A loop phenylalanine stood out in the binding site on the target, a DUF1798 family protein from Staphylococcaceae. Aromatic and aliphatic side chains of the starting nanobody (VHH) gathered around it, while much of the remaining site lay on helices that mixed acidic and hydrophobic residues. All structures and binding effects described here were computed predictions, plausible but not measured.

Target sequence: MQQLLMQLLNDVLKMVEKYETVKSTGEDYDFYVEVVPFTNDIDQQLKKLVTYEQQVTQLQYMNKQKFDLLISNIESLSVECHFKRTSRKLFNEKVKAVQYDLSYIQRNEQFL

Starting binder sequence: EVQLVESGGGLVQPGGSLTLSCAASGFTSSPYFMAWYRQAPGKKRELVAGIYGNGITVYADSVKGRFTISRDNAKNSVYLQMNSLRAEDTAVYYCAAKGRIFDLTEEFAYWGQGTLVTVSS

Numbering ran sequentially along each chain, without an antibody scheme. The loop phenylalanine, target Phe31, touched binder Phe33 in CDR1, Leu47 in the framework, and Tyr52 and Val58 in CDR2. The binder's CDR3 lay against the helices.

## Design 1: Tyr32Phe

Binder Tyr32 in CDR1 rested against target Glu75 and Val79 and hydrogen-bonded to the Glu75 backbone. For binding to the target, Tyr32Phe was predicted to be beneficial, and it was carried forward. Phenylalanine gave up the hydrogen bond but kept both packing partners and added target Ser76. Without the hydroxyl, the ring may have settled better against the helix.

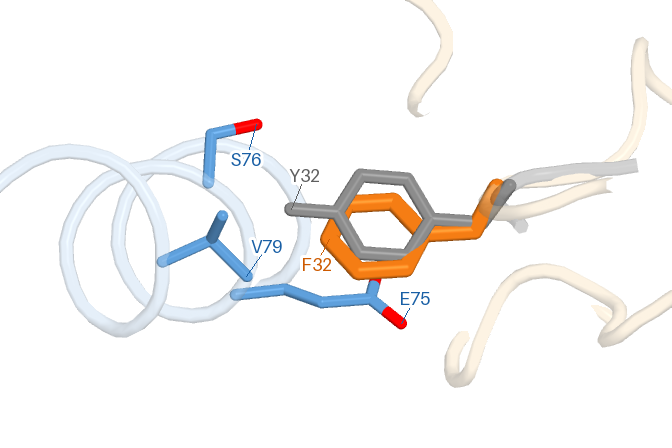
Tyr32Phe is shown with the old side chain gray, the new one orange, and target Glu75, Ser76 and Val79 blue. The close-ups each come from a single predicted structure, whose polar contacts are dashed; only those that persist from model to model count as bonds in the text.

## Design 2: Phe108Tyr

Binder Phe108 in CDR3 had no consistent contact with the target. Phe108Tyr left predicted binding about the same and was not kept. The tyrosine reached target Asp43 and Lys47, but touching these charged residues apparently added little.

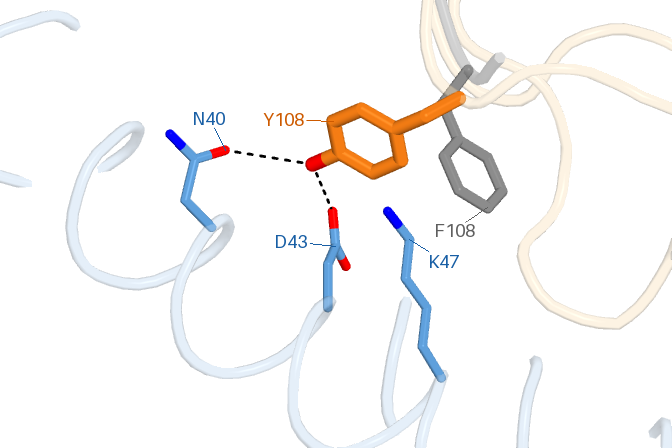
Phe108Tyr is shown with target Asn40, Asp43 and Lys47.

## Design 3: Phe32Asn and Ile101Lys

Binder Phe32 lay against target Glu75, Ser76 and Val79. Ile101 in CDR3 sat among target Asp43, Leu46, Lys47, Ile71 and Glu75, its backbone hydrogen-bonded to Glu75. The computed binding call for the pair was a large loss, and both were dropped. The binder could no longer be placed reliably. Burying a lysine beside hydrophobic residues may have been costly, but that effect could not be separated from removal of the ring.

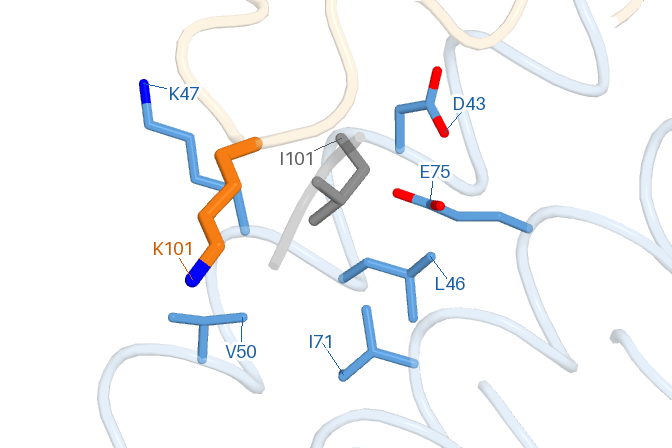
Ile101Lys is shown with target Asp43, Leu46, Lys47, Val50, Ile71 and Glu75.

## Design 4: Tyr52Gln and Gly55Glu

In CDR2, Tyr52 touched target Phe31 and Val79, and the Gly55 backbone hydrogen-bonded to target Arg85. With both mutations in place, the binder was predicted to fall far short of the best design so far, and neither was kept. No dependable binding geometry emerged. Glutamine may have covered the hydrophobic patch poorly, or replacing glycine may have strained the loop.

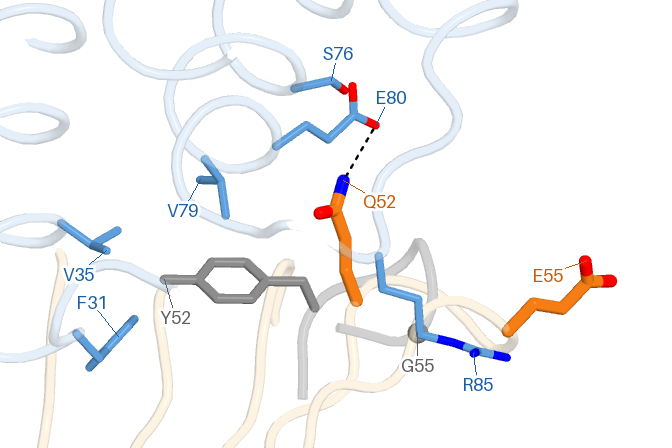
Tyr52Gln and Gly55Glu are shown with target Phe31, Val35, Ser76, Val79, Glu80 and Arg85.

## Design 5: Phe32Leu and Ile56Tyr

Binder Phe32 covered target Glu75, Ser76 and Val79, while Ile56 in CDR2 met target Glu80, Phe83 and Arg85. For predicted binding, the pair was severely detrimental and was discarded. The arrangement of the complex became uncertain. Both swaps retained hydrophobic bulk, suggesting that shape mattered at one or both positions.

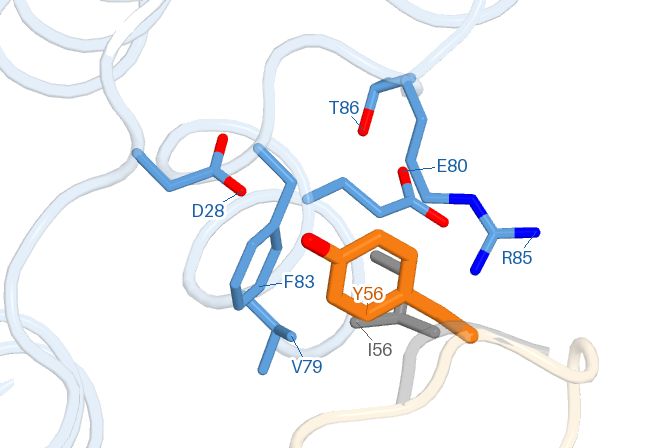
Ile56Tyr is shown with target Asp28, Val79, Glu80, Phe83, Arg85 and Thr86.

## Design 6: Phe32His and Tyr52Met

Binder Phe32 and Tyr52 both touched target Val79, with Tyr52 also reaching target Phe31. Together, the mutations made modelled binding much weaker and were not retained. No trustworthy contacts could be assigned. A more polar ring and a flexible chain may have fitted less snugly around Val79, though their shares of the loss were unknown.

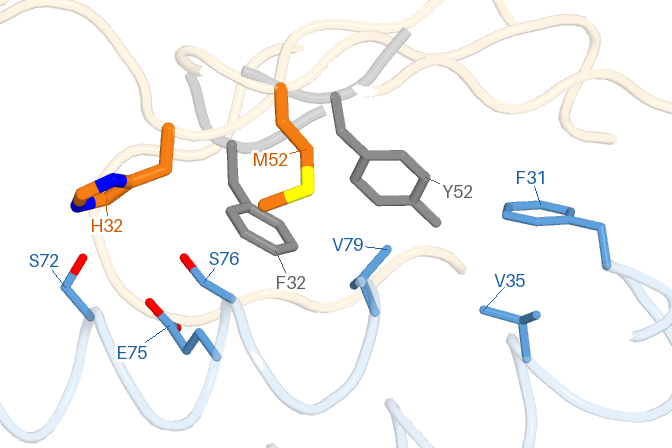
Phe32His and Tyr52Met are shown with target Phe31, Val35, Ser72, Glu75, Ser76 and Val79.

## Design 7: Phe32Tyr and Tyr52Val

The same two binder rings beside target Val79 were changed, one back to tyrosine and the other to valine. The binding prediction was a large loss, and design 1 stood. The binder found no clear position. Because the starting design had formed an interface with tyrosine at position 32, the likelier cause was Tyr52Val, perhaps too short to span target Phe31 and Val79.

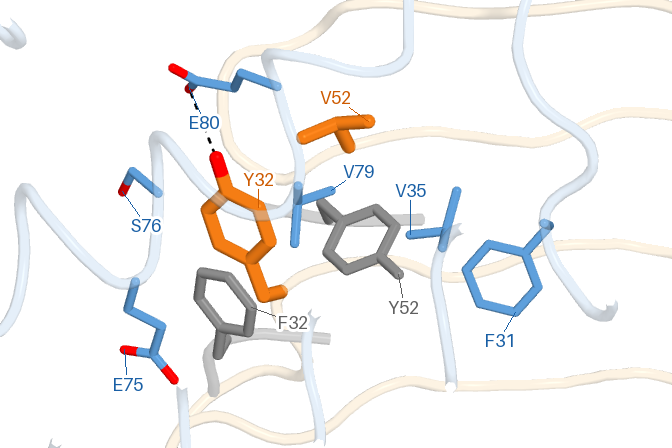
Phe32Tyr and Tyr52Val are shown with target Phe31, Val35, Glu75, Ser76, Val79 and Glu80.

## Design 8: Gly55Tyr and Ile56Gly

Binder Gly55 hydrogen-bonded through its backbone to target Arg85, and its neighbor Ile56 contacted target Glu80, Phe83 and Arg85. Carrying both mutations, the binder was expected to underperform the best design so far by a wide margin, and they were dropped.

The binder shifted, and neither new residue held a steady contact. Binder Phe102 gained target Val50, but hydrogen bonds from binder Leu47, Asn54 and Arg100 to target Tyr32, Glu80 and Ser72, respectively, disappeared. This stretch of CDR2 probably helped orient the whole binder.

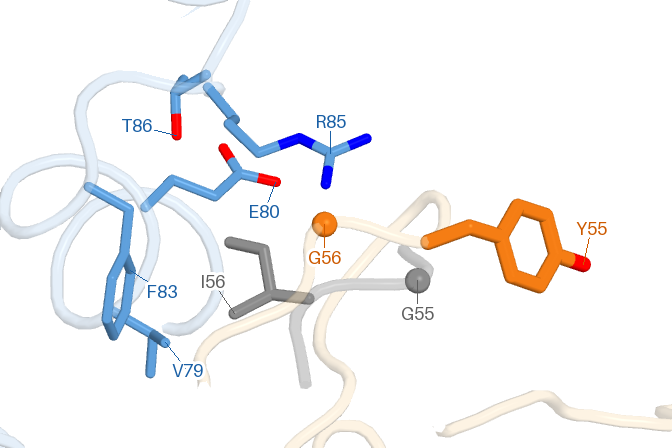
Gly55Tyr and Ile56Gly are shown with target Val79, Glu80, Phe83, Arg85 and Thr86.

## Design 9: Phe33Val

Binder Phe33 in CDR1 packed against target Phe31. Phe33Val was predicted to be highly detrimental to binding and was rejected. No reliable complex resulted, suggesting that a short, branched side chain could not replace the contact between rings.

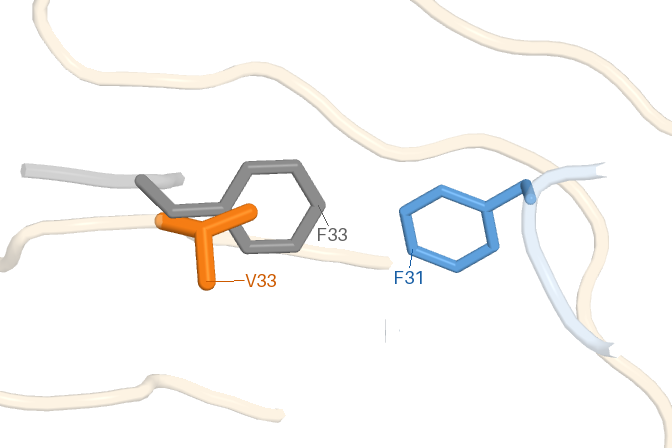
Phe33Val is shown with target Phe31.

## Design 10: Ile56Gly

Binder Ile56, nestled against target Glu80, Phe83 and Arg85, was now changed alone. Ile56Gly made predicted binding far weaker and was not kept. The binder's placement became doubtful, plausibly because glycine removed the packing and loosened the loop. This mutation could have sufficed for the loss in design 8, leaving the effect of Gly55Tyr unknown.

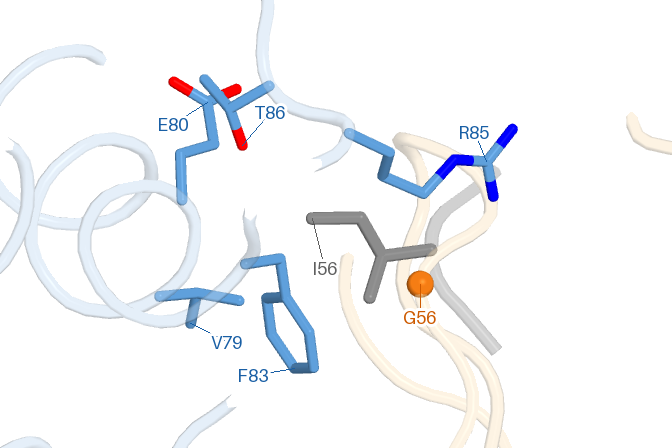
Ile56Gly is shown with target Val79, Glu80, Phe83, Arg85 and Thr86.

## Design 11: Phe33Ala

Binder Phe33, the partner of target Phe31, was cut back to a methyl side chain. The computed call for Phe33Ala was a large loss of binding, so phenylalanine stayed. As with valine, the interface was unresolved, supporting the inference that small hydrophobic residues could not fill this space.

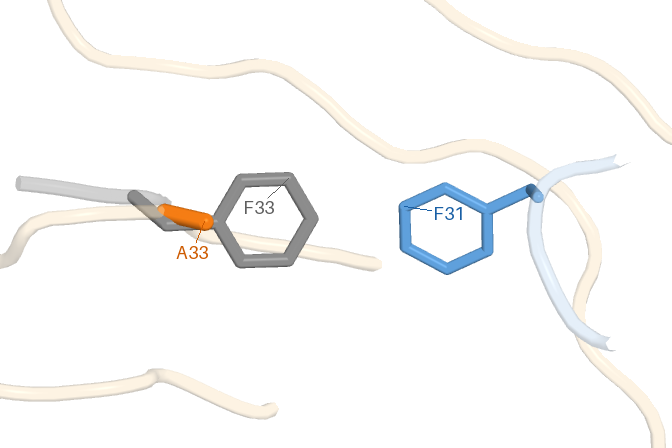
Phe33Ala is shown with target Phe31.

## Design 12: Tyr52Gly and Phe102Tyr

Binder Tyr52 touched target Phe31 and Val79, and Phe102 in CDR3 lay on target Asp68, Ile71 and Ser72. With this pair in place, the binder was predicted to trail far behind the best design so far, still design 1. It adopted no convincing orientation. Every design replacing Tyr52 had fared badly, which implicated that ring, although each had carried a second mutation.

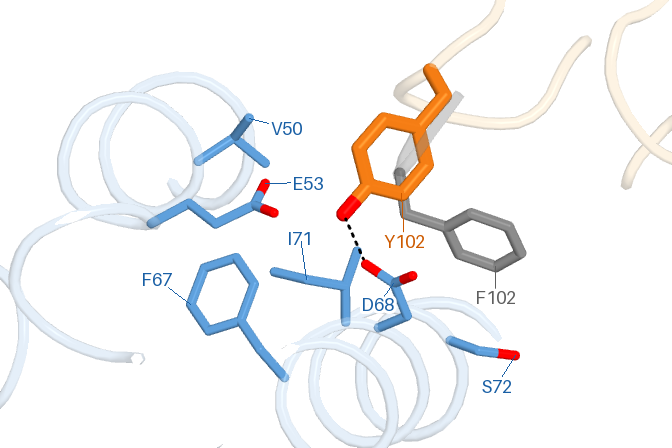
Phe102Tyr is shown with target Val50, Glu53, Phe67, Asp68, Ile71 and Ser72.

## Design 13: Asn54Asp

Binder Asn54 in CDR2 hydrogen-bonded to target Glu80. For modelled binding, Asn54Asp was beneficial, and it joined Tyr32Phe in the best design so far. In place of the hydrogen bond, aspartate put a negative charge near the like charge of Glu80. That would ordinarily be repulsive, so the contacts did not explain the gain.

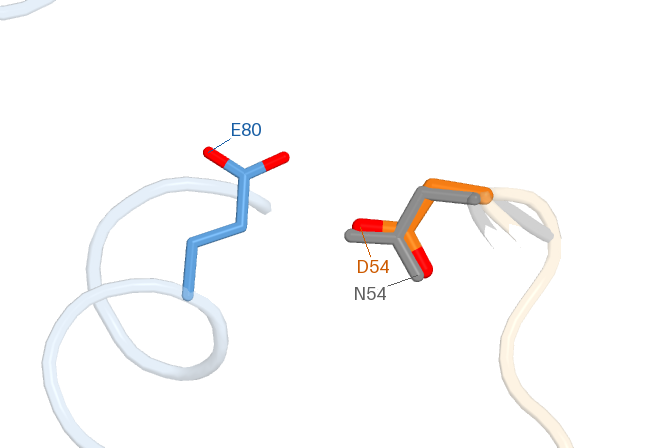
Asn54Asp is shown with target Glu80.

## Design 14: Phe32Leu

Binder Phe32 still spanned target Glu75, Ser76 and Val79. Phe32Leu made predicted binding weaker and was not adopted. Leucine retained only Glu75, suggesting that a broad, flat ring covered this helical surface better. The loss was milder than in design 5, hinting that Ile56Tyr had contributed there, although the designs also differed at position 54.

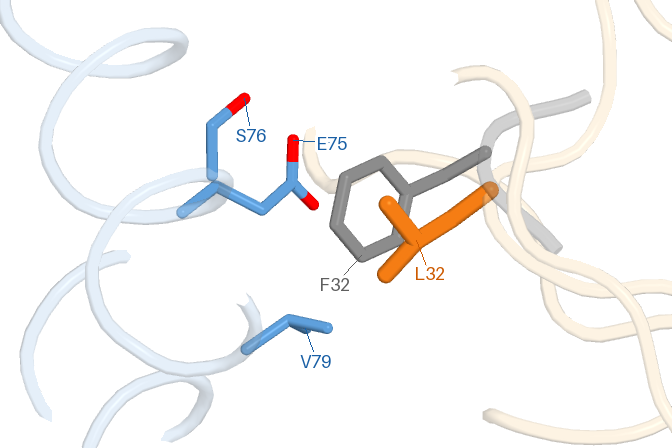
Phe32Leu is shown with target Glu75, Ser76 and Val79.

## Design 15: Phe102Ile and Phe108Tyr

In CDR3, Phe102 contacted target Asp68, Ile71 and Ser72, while Phe108 lacked a lasting target partner. The predicted binding call for the pair was a gain, and both were carried forward.

Binder Ile102 kept target Asp68 and Ile71, binder Tyr108 touched target Lys47, and binder Arg100 lost a salt bridge to target Glu75. Phe108Tyr had been neutral in design 2, so a better fit of the compact isoleucine was plausible. However, Phe102Ile was never tested alone, and the gain belonged to the pair.

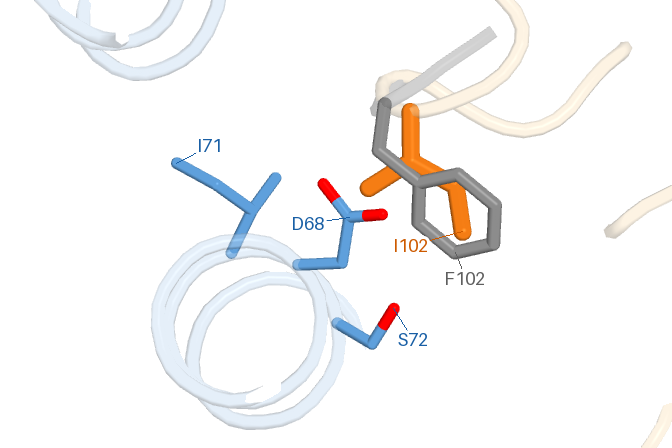
Phe102Ile is shown with target Asp68, Ile71 and Ser72.

## Design 16: Phe32Tyr

Binder Phe32, lying on target Glu75, Ser76 and Val79, regained its original hydroxyl. With Phe32Tyr in place, the binder was predicted to underperform the best design so far, and phenylalanine was retained. Tyrosine recovered the hydrogen bond to the Glu75 backbone but lost Ser76, while binder Arg100 gained a salt bridge to target Glu75 and a hydrogen bond to Ser76. In agreement with design 1, packing here seemed to outweigh added polar contacts.

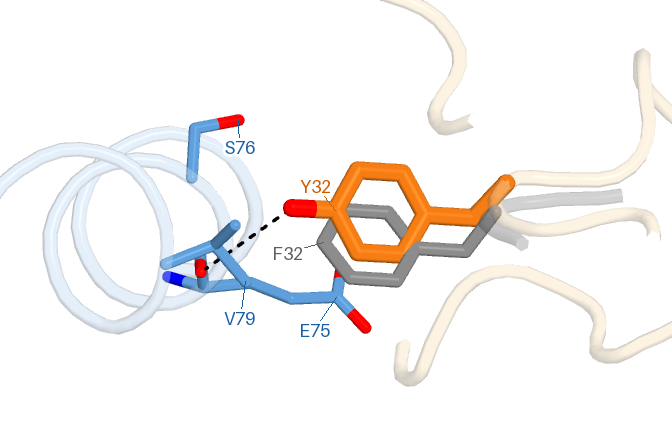
Phe32Tyr is shown with target Glu75, Ser76 and Val79.

## Design 17: Lys98Tyr

Binder Lys98 in CDR3 formed a salt bridge with target Asp43. For binding to the target, Lys98Tyr was computed to be strongly detrimental, and it was discarded. No well-defined complex remained. A neutral ring could not preserve the charge pair and may also have crowded the site.

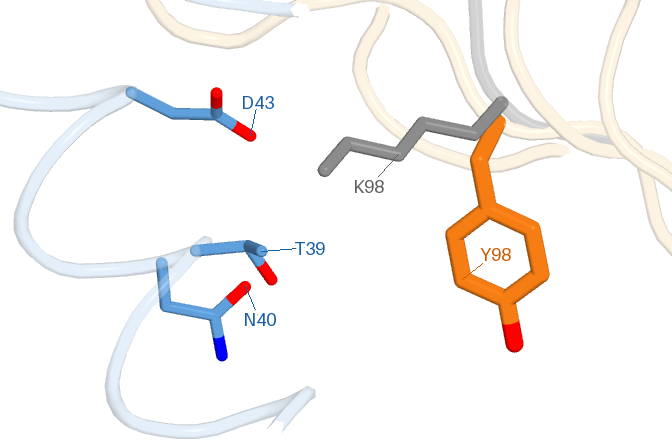
Lys98Tyr, laid onto the earlier design's pose, is shown with target Thr39, Asn40 and Asp43.

## The final design

Design 15 was the best overall, carrying Tyr32Phe, Asn54Asp, Phe102Ile and Phe108Tyr. Its predicted binding was far better than that of the starting design, and its interface was modelled with confidence.

Final binder sequence: EVQLVESGGGLVQPGGSLTLSCAASGFTSSPFFMAWYRQAPGKKRELVAGIYGDGITVYADSVKGRFTISRDNAKNSVYLQMNSLRAEDTAVYYCAAKGRIIDLTEEYAYWGQGTLVTVSS

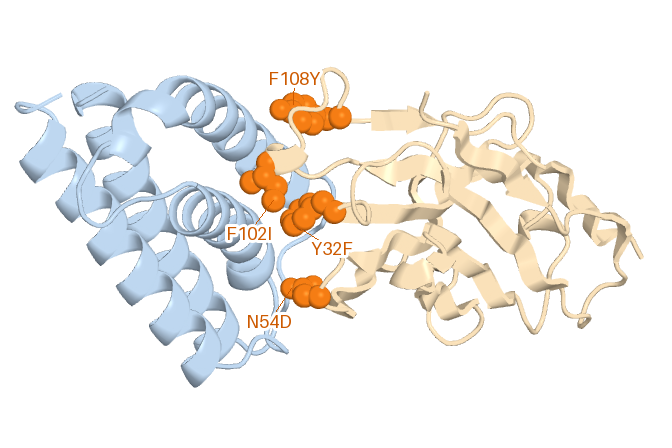
The final complex is shown with the target pale blue, the binder pale orange, and side chains that differ from the start as orange spheres.

The predictions favored aromatic cover for target Phe31 and Val79. That meant phenylalanine over tyrosine or leucine at binder position 32, phenylalanine at 33 and probably tyrosine at 52, which touched only Val79 in the final complex. They also favored binder Ile56 against target Glu80, Phe83 and Arg85, and a positive Lys98 opposite target Asp43. Binder Asp54 was preferred for unexplained reasons, and Ile102 and Tyr108 were preferred together.

Support for binder Gly55 and the hydrophobic Ile101 came only from contacts and paired mutations, while binder Leu47 and Val58 packed against target Phe31 but went untested. The changes to avoid, by these predictions, were shrinking binder positions 33, 56 and probably 52, replacing the lysine at 98 with a neutral ring, and trading close packing at 32 for a hydrogen bond.